# Substitutions in a Minibinder Against a Salvia UPF0481 Protein

The target is a UPF0481 protein from Salvia: MADIAEETPAAAVSVDIRSRWRMLHRVPVHVREEKKHVFEPVVVPLGPYHHRLHPQSQLVEPLKDAVQDMVCKLERTDRKSFLLSKISERIDEIRHFYGGADGCTDEELAEIMLRDACFLVFNMLPKTFPVIRQNLGMYGMLFMFRDMYMLENQTPLWLILLIHPQPSFLCKYLSSNVFGDYRMTQLPWENGGGEEPLHLLEAFHRTFLSLVPTPENSSTPSVP

The starting binder is: GKSKKELLEELLKKLLKYQVKVIKELFKESSDDDDDDDKEEKAEEVIEDYKEFVEYLLYVFINL

This is the structural model for those sequences.
């Protein structure tokens, strides 16, 4: 009785929590050095990897501030304080996600994450397209799209959904980006496809995988 | 039949074709440029980057 209780509460919970934390993979150094421009954000750095060192950050950072203010003021409550509190509750998980993020205090990391995640979510909403185009131009808007899918530029998916918890939000976004229409009515992982993706790139990948026929029925053409 | 890699390549080529169409339409509708030749050149720069982006996606989907 005591042995099971002592082992289960402390050791099992600690190991289980850490084993569920997933880490953002990074591109191997030699691959990244061969095609550096392909693996780095062009216009919009997101998260701590590119925050301070990317020259392009000077062009977009004031816009991130304005967007954060807009997102945080929409509900007449102190939403910024609420969101920072939620991020801070999971800051060790975020730090693990980024392999330590040793250049930031917890407070600095939380502020980076909120600011960048607000900007990311704002860019995922169809209503904001004219605002993004006006502020970043055609080039910036189109490169923002690819920047959102760069492996080393990812944001934890749970944070995206914390900022915009509307049930159909992510499904509509992925359907539009992969199929060009809203044919997808459920997220692939909701149909027994495993646990929630770690980030947007993984969610995007799983949406593509939902189009690949099973091996026993591979003679059927995939949807155009 | 086709391998998963070959099927992903086909799907990503379709994504690229769709994105090329979107890029060209956006540059045609833009009033920022005065010259149709300028618009085509700018669109082609973005399209070339998107070809590299699709190759990037394939690499990540297969290896990471």

All structures, and all effects on binding, are computed rather than measured.

## Lys4Arg + Glu45Asp

Lys4Arg + Glu45Asp ranks about level with the starting design, which remains the template. Binder position 4 trades a glancing contact with target Val212 for one with Leu209. The shorter Asp45 loses the hydrogen bond to target Tyr139, suggesting that this bond contributes little.

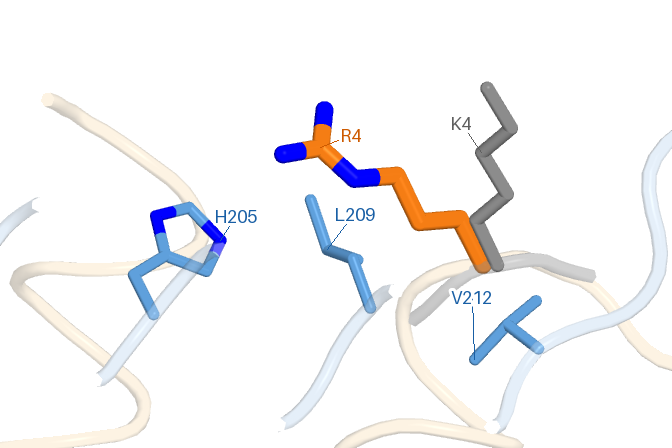
Lys4Arg near target His205, Leu209 and Val212, with the old side chain gray, the new one orange and target residues blue. Dashes in these pictures mark polar contacts in a single prediction; some don't hold up in repeat predictions, and the text doesn't count them.

## Leu26Met + Tyr50Trp

Predicted binding is weaker with Leu26Met + Tyr50Trp. Binder Met26 keeps target Met138 and Leu142 but loses Met141. Binder Trp50 still meets target Phe145, but gives up tyrosine's packing against Leu142 and its hydrogen bond to that residue's backbone. Either substitution could be responsible, and neither is kept.

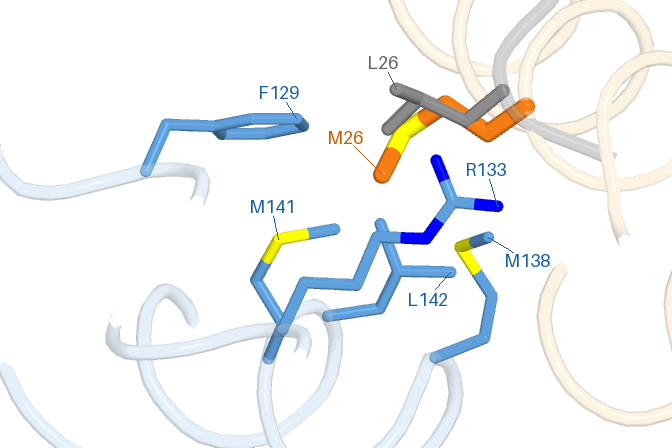
Leu26Met with target Met138, Met141 and Leu142.

## Tyr56Met + Phe61Leu

The calculation strongly disfavors Tyr56Met + Phe61Leu. Binder Tyr56 lies against target Val38, Phe39 and Met150 and hydrogen-bonds to the backbone of Tyr149 and Leu151. Methionine, lacking the ring and hydroxyl, retains only Val38 and Phe39. Binder Leu61 keeps target His205 and gains Leu201, but leaves the aromatic Phe204 and Phe208. The template stands.

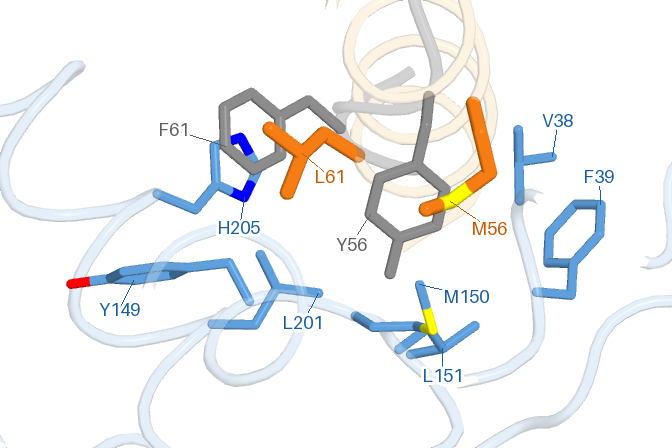
Tyr56Met + Phe61Leu with target Val38, Phe39, Tyr149, Leu151, Leu201 and His205.

## Val46Met + Tyr56Gln

Val46Met + Tyr56Gln ranks far lower and is discarded. Binder Met46 adds target Phe143 to valine's contacts with Tyr139 and Leu142. Binder Gln56 preserves the hydrogen bond to target Leu151, but loses the one to Tyr149 and the packing against Met150. The missing tyrosine is the likelier cause, since a flexible amide reproduces only part of its chemistry.

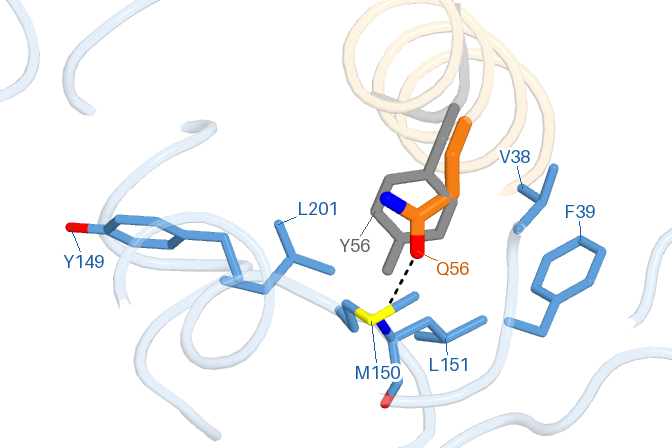
Tyr56Gln with target Val38, Phe39, Tyr149, Met150 and Leu151.

## Val46Met + Asp49Ile

With Val46Met + Asp49Ile, predicted affinity increases, and this design becomes the template. Binder Met46 again reaches target Phe143. Binder Ile49 also rests against that ring, as aspartate does, but forfeits the salt bridge to target Arg146. Nonpolar cover around Phe143 plausibly outweighs the lost charge pair, although the round cannot divide the credit between the substitutions.

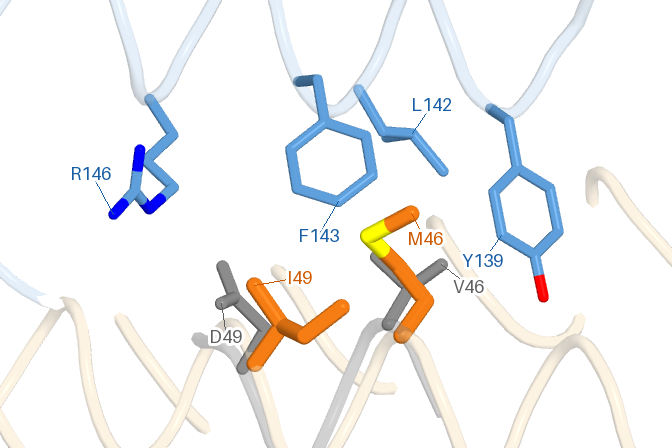
Val46Met + Asp49Ile with target Tyr139, Leu142, Phe143 and Arg146.

## Met46Ala + Tyr59Ala

By the model, Met46Ala + Tyr59Ala is far less likely to bind. In the template, binder Met46 covers target Tyr139, Leu142 and Phe143, while binder Tyr59 meets target Val31. The variant cannot be placed reliably on the target, so its contacts are unknown. Trimming both side chains to methyl groups presumably removes too much packing surface, and the template is retained.

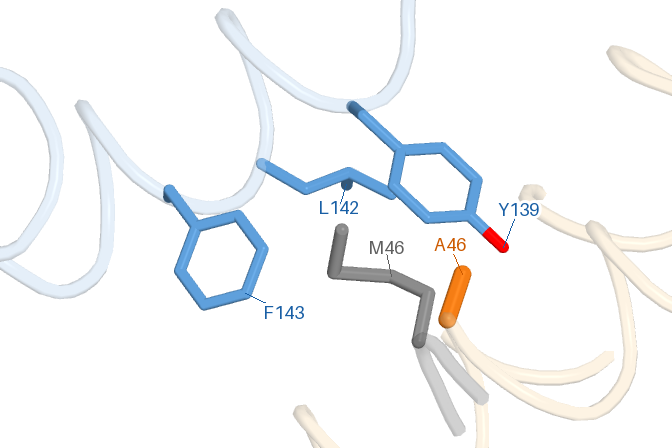
Met46Ala with target Tyr139, Leu142 and Phe143.

## Tyr56Ala + Leu57Val

Tyr56Ala + Leu57Val makes predicted binding much weaker and is dropped. Binder Ala56 still touches target Val38 and Phe39, but loses the backbone hydrogen bonds and the packing against Tyr149 and Met150. Binder Val57 falls short of target Phe204 and only grazes Leu201. The smaller side chains probably leave this region underfilled.

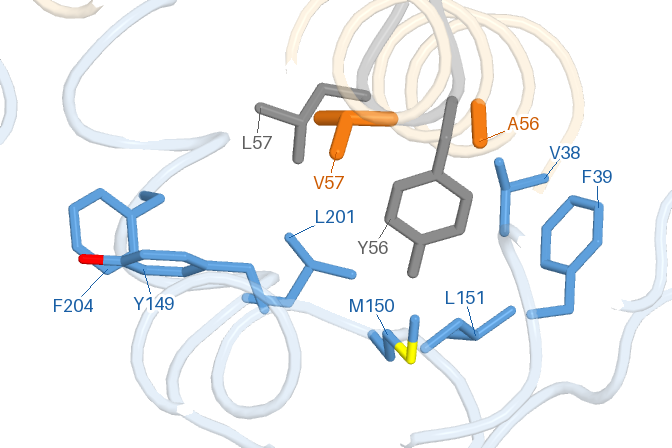
Tyr56Ala + Leu57Val with target Val38, Phe39, Tyr149, Met150, Leu201 and Phe204.

## Tyr56Met + Tyr59Trp

Tyr56Met + Tyr59Trp ranks lower, leaving the template unchanged. Binder Met56 contacts target Val38, Phe39 and Met150, but loses Tyr149 and the backbone hydrogen bonds. Binder position 59 shifts from target Val31 to Val27. Every replacement of binder Tyr56 so far has lost the bond to target Tyr149 and ranked lower, which suggests that tyrosine matters, though each came with a second substitution.

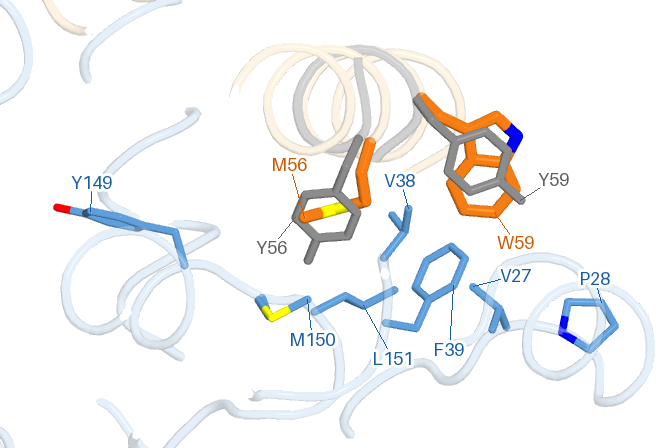
Tyr56Met + Tyr59Trp with target Val27, Val38, Phe39, Tyr149 and Met150.

## Leu15Phe + Ser30Asp

The calculation favors Leu15Phe + Ser30Asp, and both enter the template. Whereas binder Leu15 only skims target Asn177, Phe204 and Phe208, the larger phenylalanine settles against Phe145, Phe204 and Phe208. Binder position 30 contacts target Met138 both before and after. Filling the aromatic cluster is the more evident explanation, but a contribution from the aspartate cannot be excluded.

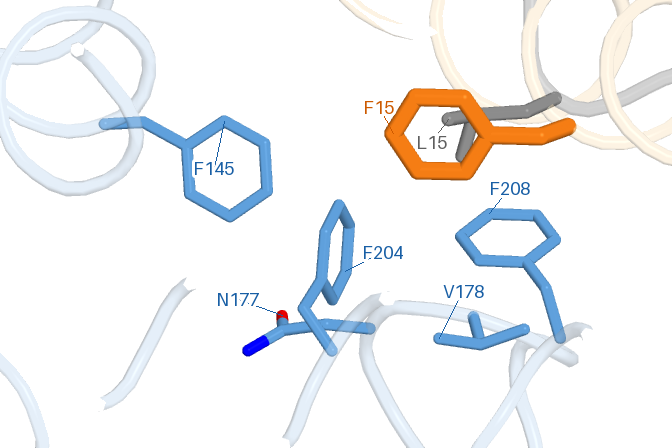
Leu15Phe with target Phe145, Asn177, Phe204 and Phe208.

## Asp35Ser + Leu64Met

Predicted affinity is essentially unchanged by Asp35Ser + Leu64Met, so neither is adopted. Binder position 35 lies in a loop and makes no lasting target contact in either form. At the binder's C terminus, Met64 replaces a faint contact with target Leu151 by packing against Leu201, Glu202 and His205. A chain end may be too mobile to profit from such contacts.

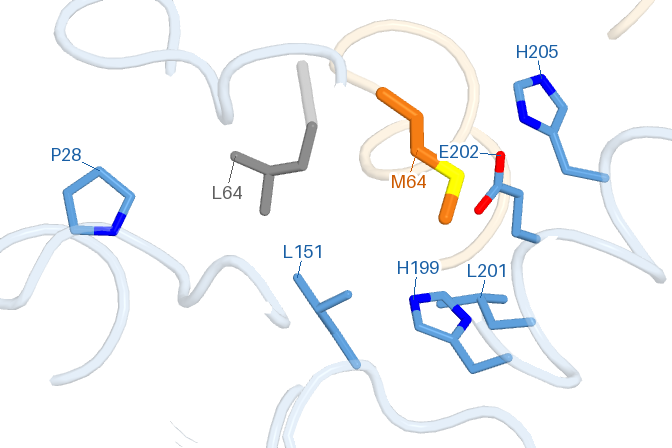
Leu64Met with target Leu151, Leu201, Glu202 and His205.

## Leu8Asn + Leu57Glu

With Leu8Asn + Leu57Glu, predicted affinity decreases sharply. Binder Asn8 exchanges packing against target Leu209 for a hydrogen bond to His205. Binder Glu57 leaves target Phe204 for Phe39, Met150 and a hydrogen bond to the Leu151 backbone. Binder Leu12 and Phe15 also lose target Phe208 and Phe145, respectively. The polar groups seem to displace the binder along a nonpolar surface, and the template keeps both leucines.

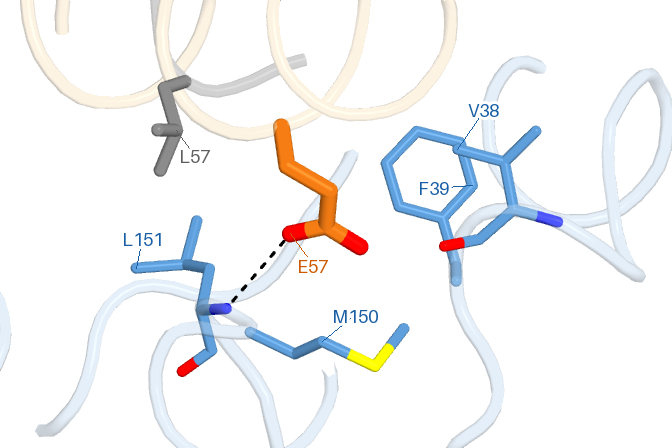
Leu57Glu with target Phe39, Met150 and Leu151, the old binder superimposed on the new pose.

## Leu11Ile + Glu45Lys

Leu11Ile + Glu45Lys ranks alongside the template and does not replace it. Binder Ile11 preserves leucine's contacts with target Phe208 and Leu211. Binder Lys45 loses the hydrogen bond to target Tyr139 and merely brushes it. Tolerance of both aspartate and lysine suggests that neither this bond nor a negative charge is needed.

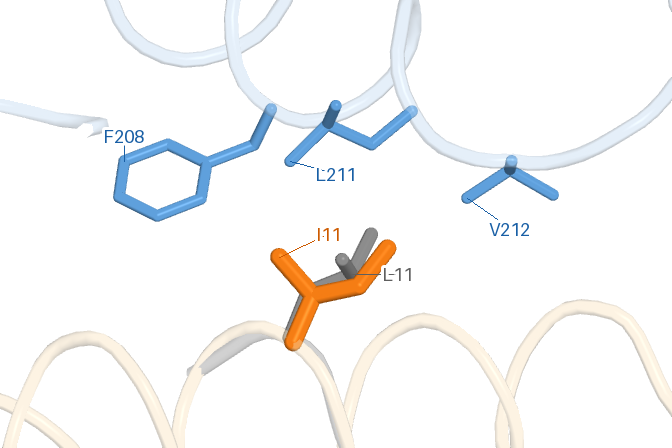
Leu11Ile with target Phe208, Leu211 and Val212.

## Lys4Leu + Leu64Met

Lys4Leu + Leu64Met leaves predicted binding about the same, and the template stays. Binder Leu4 touches target Leu209 more lightly than lysine does, while binder Met64 again reaches target Leu201 and Glu202. Both ends of the binder appear permissive.

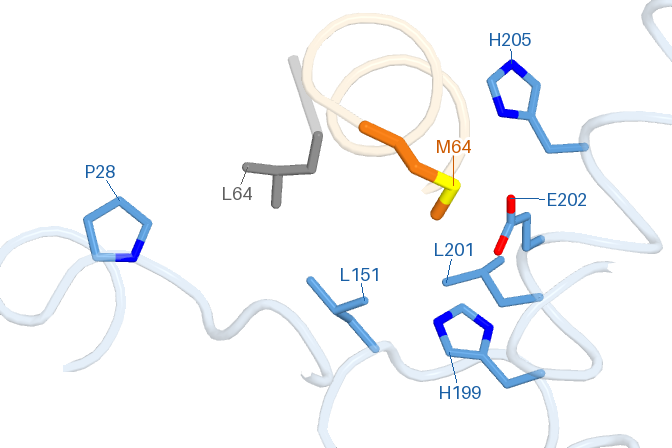
Leu64Met with target Leu151, Leu201 and Glu202.

## Leu11Ile + Tyr18Leu

The calculation is indifferent to Leu11Ile + Tyr18Leu, which is not carried forward. Binder Ile11 holds target Phe208 and Leu211 and adds Val212. Binder Leu18 lies against target Gly180, just as tyrosine does. Glycine offers only backbone, which an aliphatic side chain can apparently cover as well as a ring.

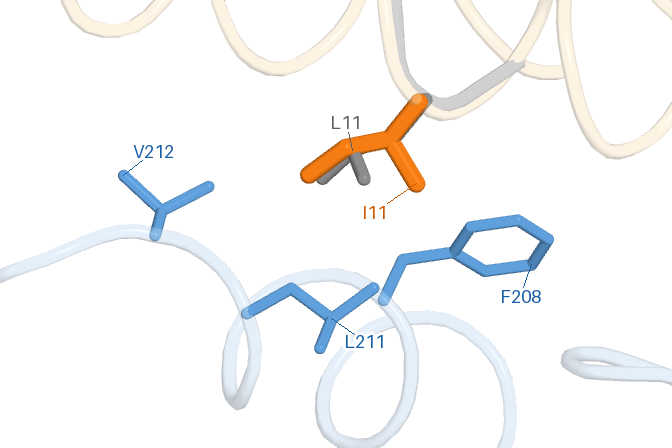
Leu11Ile beside target Phe208, Leu211 and Val212.

## Tyr18Leu + Leu64Met

By the model, Tyr18Leu + Leu64Met is about as likely to bind as the template, which is retained. Binder Leu18 maintains the contact with target Gly180, and binder Met64 meets target Leu201, Glu202 and His205. Once more, the added terminal contacts bring no gain in rank.

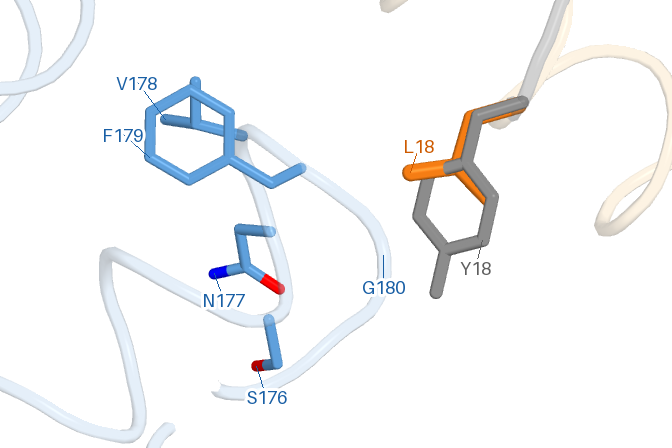
Tyr18Leu with target Asn177, Val178, Phe179 and Gly180.

## The final design

The best design carries Leu15Phe + Ser30Asp + Val46Met + Asp49Ile. It ranks far higher than the starting binder, and its interface is predicted with confidence.

Its sequence is: GKSKKELLEELLKKFLKYQVKVIKELFKEDSDDDDDDDKEEKAEEMIEIYKEFVEYLLYVFINL

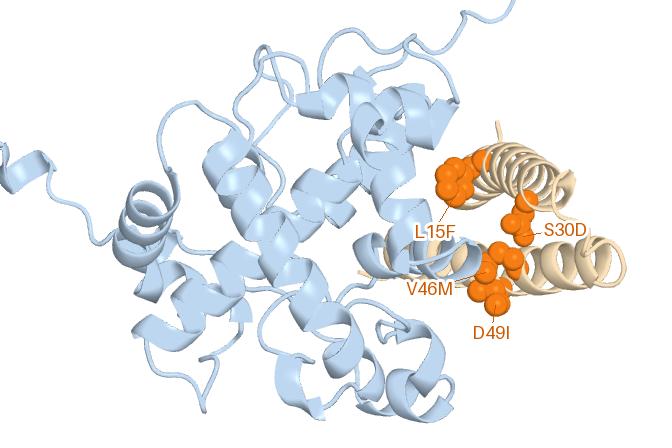
The final complex, with the target pale blue, the binder pale orange and the side chains of Leu15Phe + Ser30Asp + Val46Met + Asp49Ile as orange spheres.

## What the target wants

The predictions favor two helices presenting a broad nonpolar face. On the binder's first helix, an aromatic ring at position 15 suits target Phe145, Phe204 and Phe208, supported by aliphatic side chains at binder positions 8, 11 and 26. On the second, Met46 and Ile49 together suit the patch around target Phe143, even at the expense of a salt bridge, while binder Leu57 and Phe61 cover target Phe204.

Tyrosine is favored at binder positions 50 and especially 56, where it combines ring packing with hydrogen bonds to the target backbone, and binder Tyr59 is best retained. Binder positions 4, 18, 35, 45 and 64 tolerate the alternatives tried.

Because substitutions come in pairs, these individual preferences are inferences. Taken together, the predictions argue against replacing the binder's Tyr56, shrinking its central nonpolar side chains, placing polar groups at positions 8 and 57, or introducing tryptophan at 50 or 59.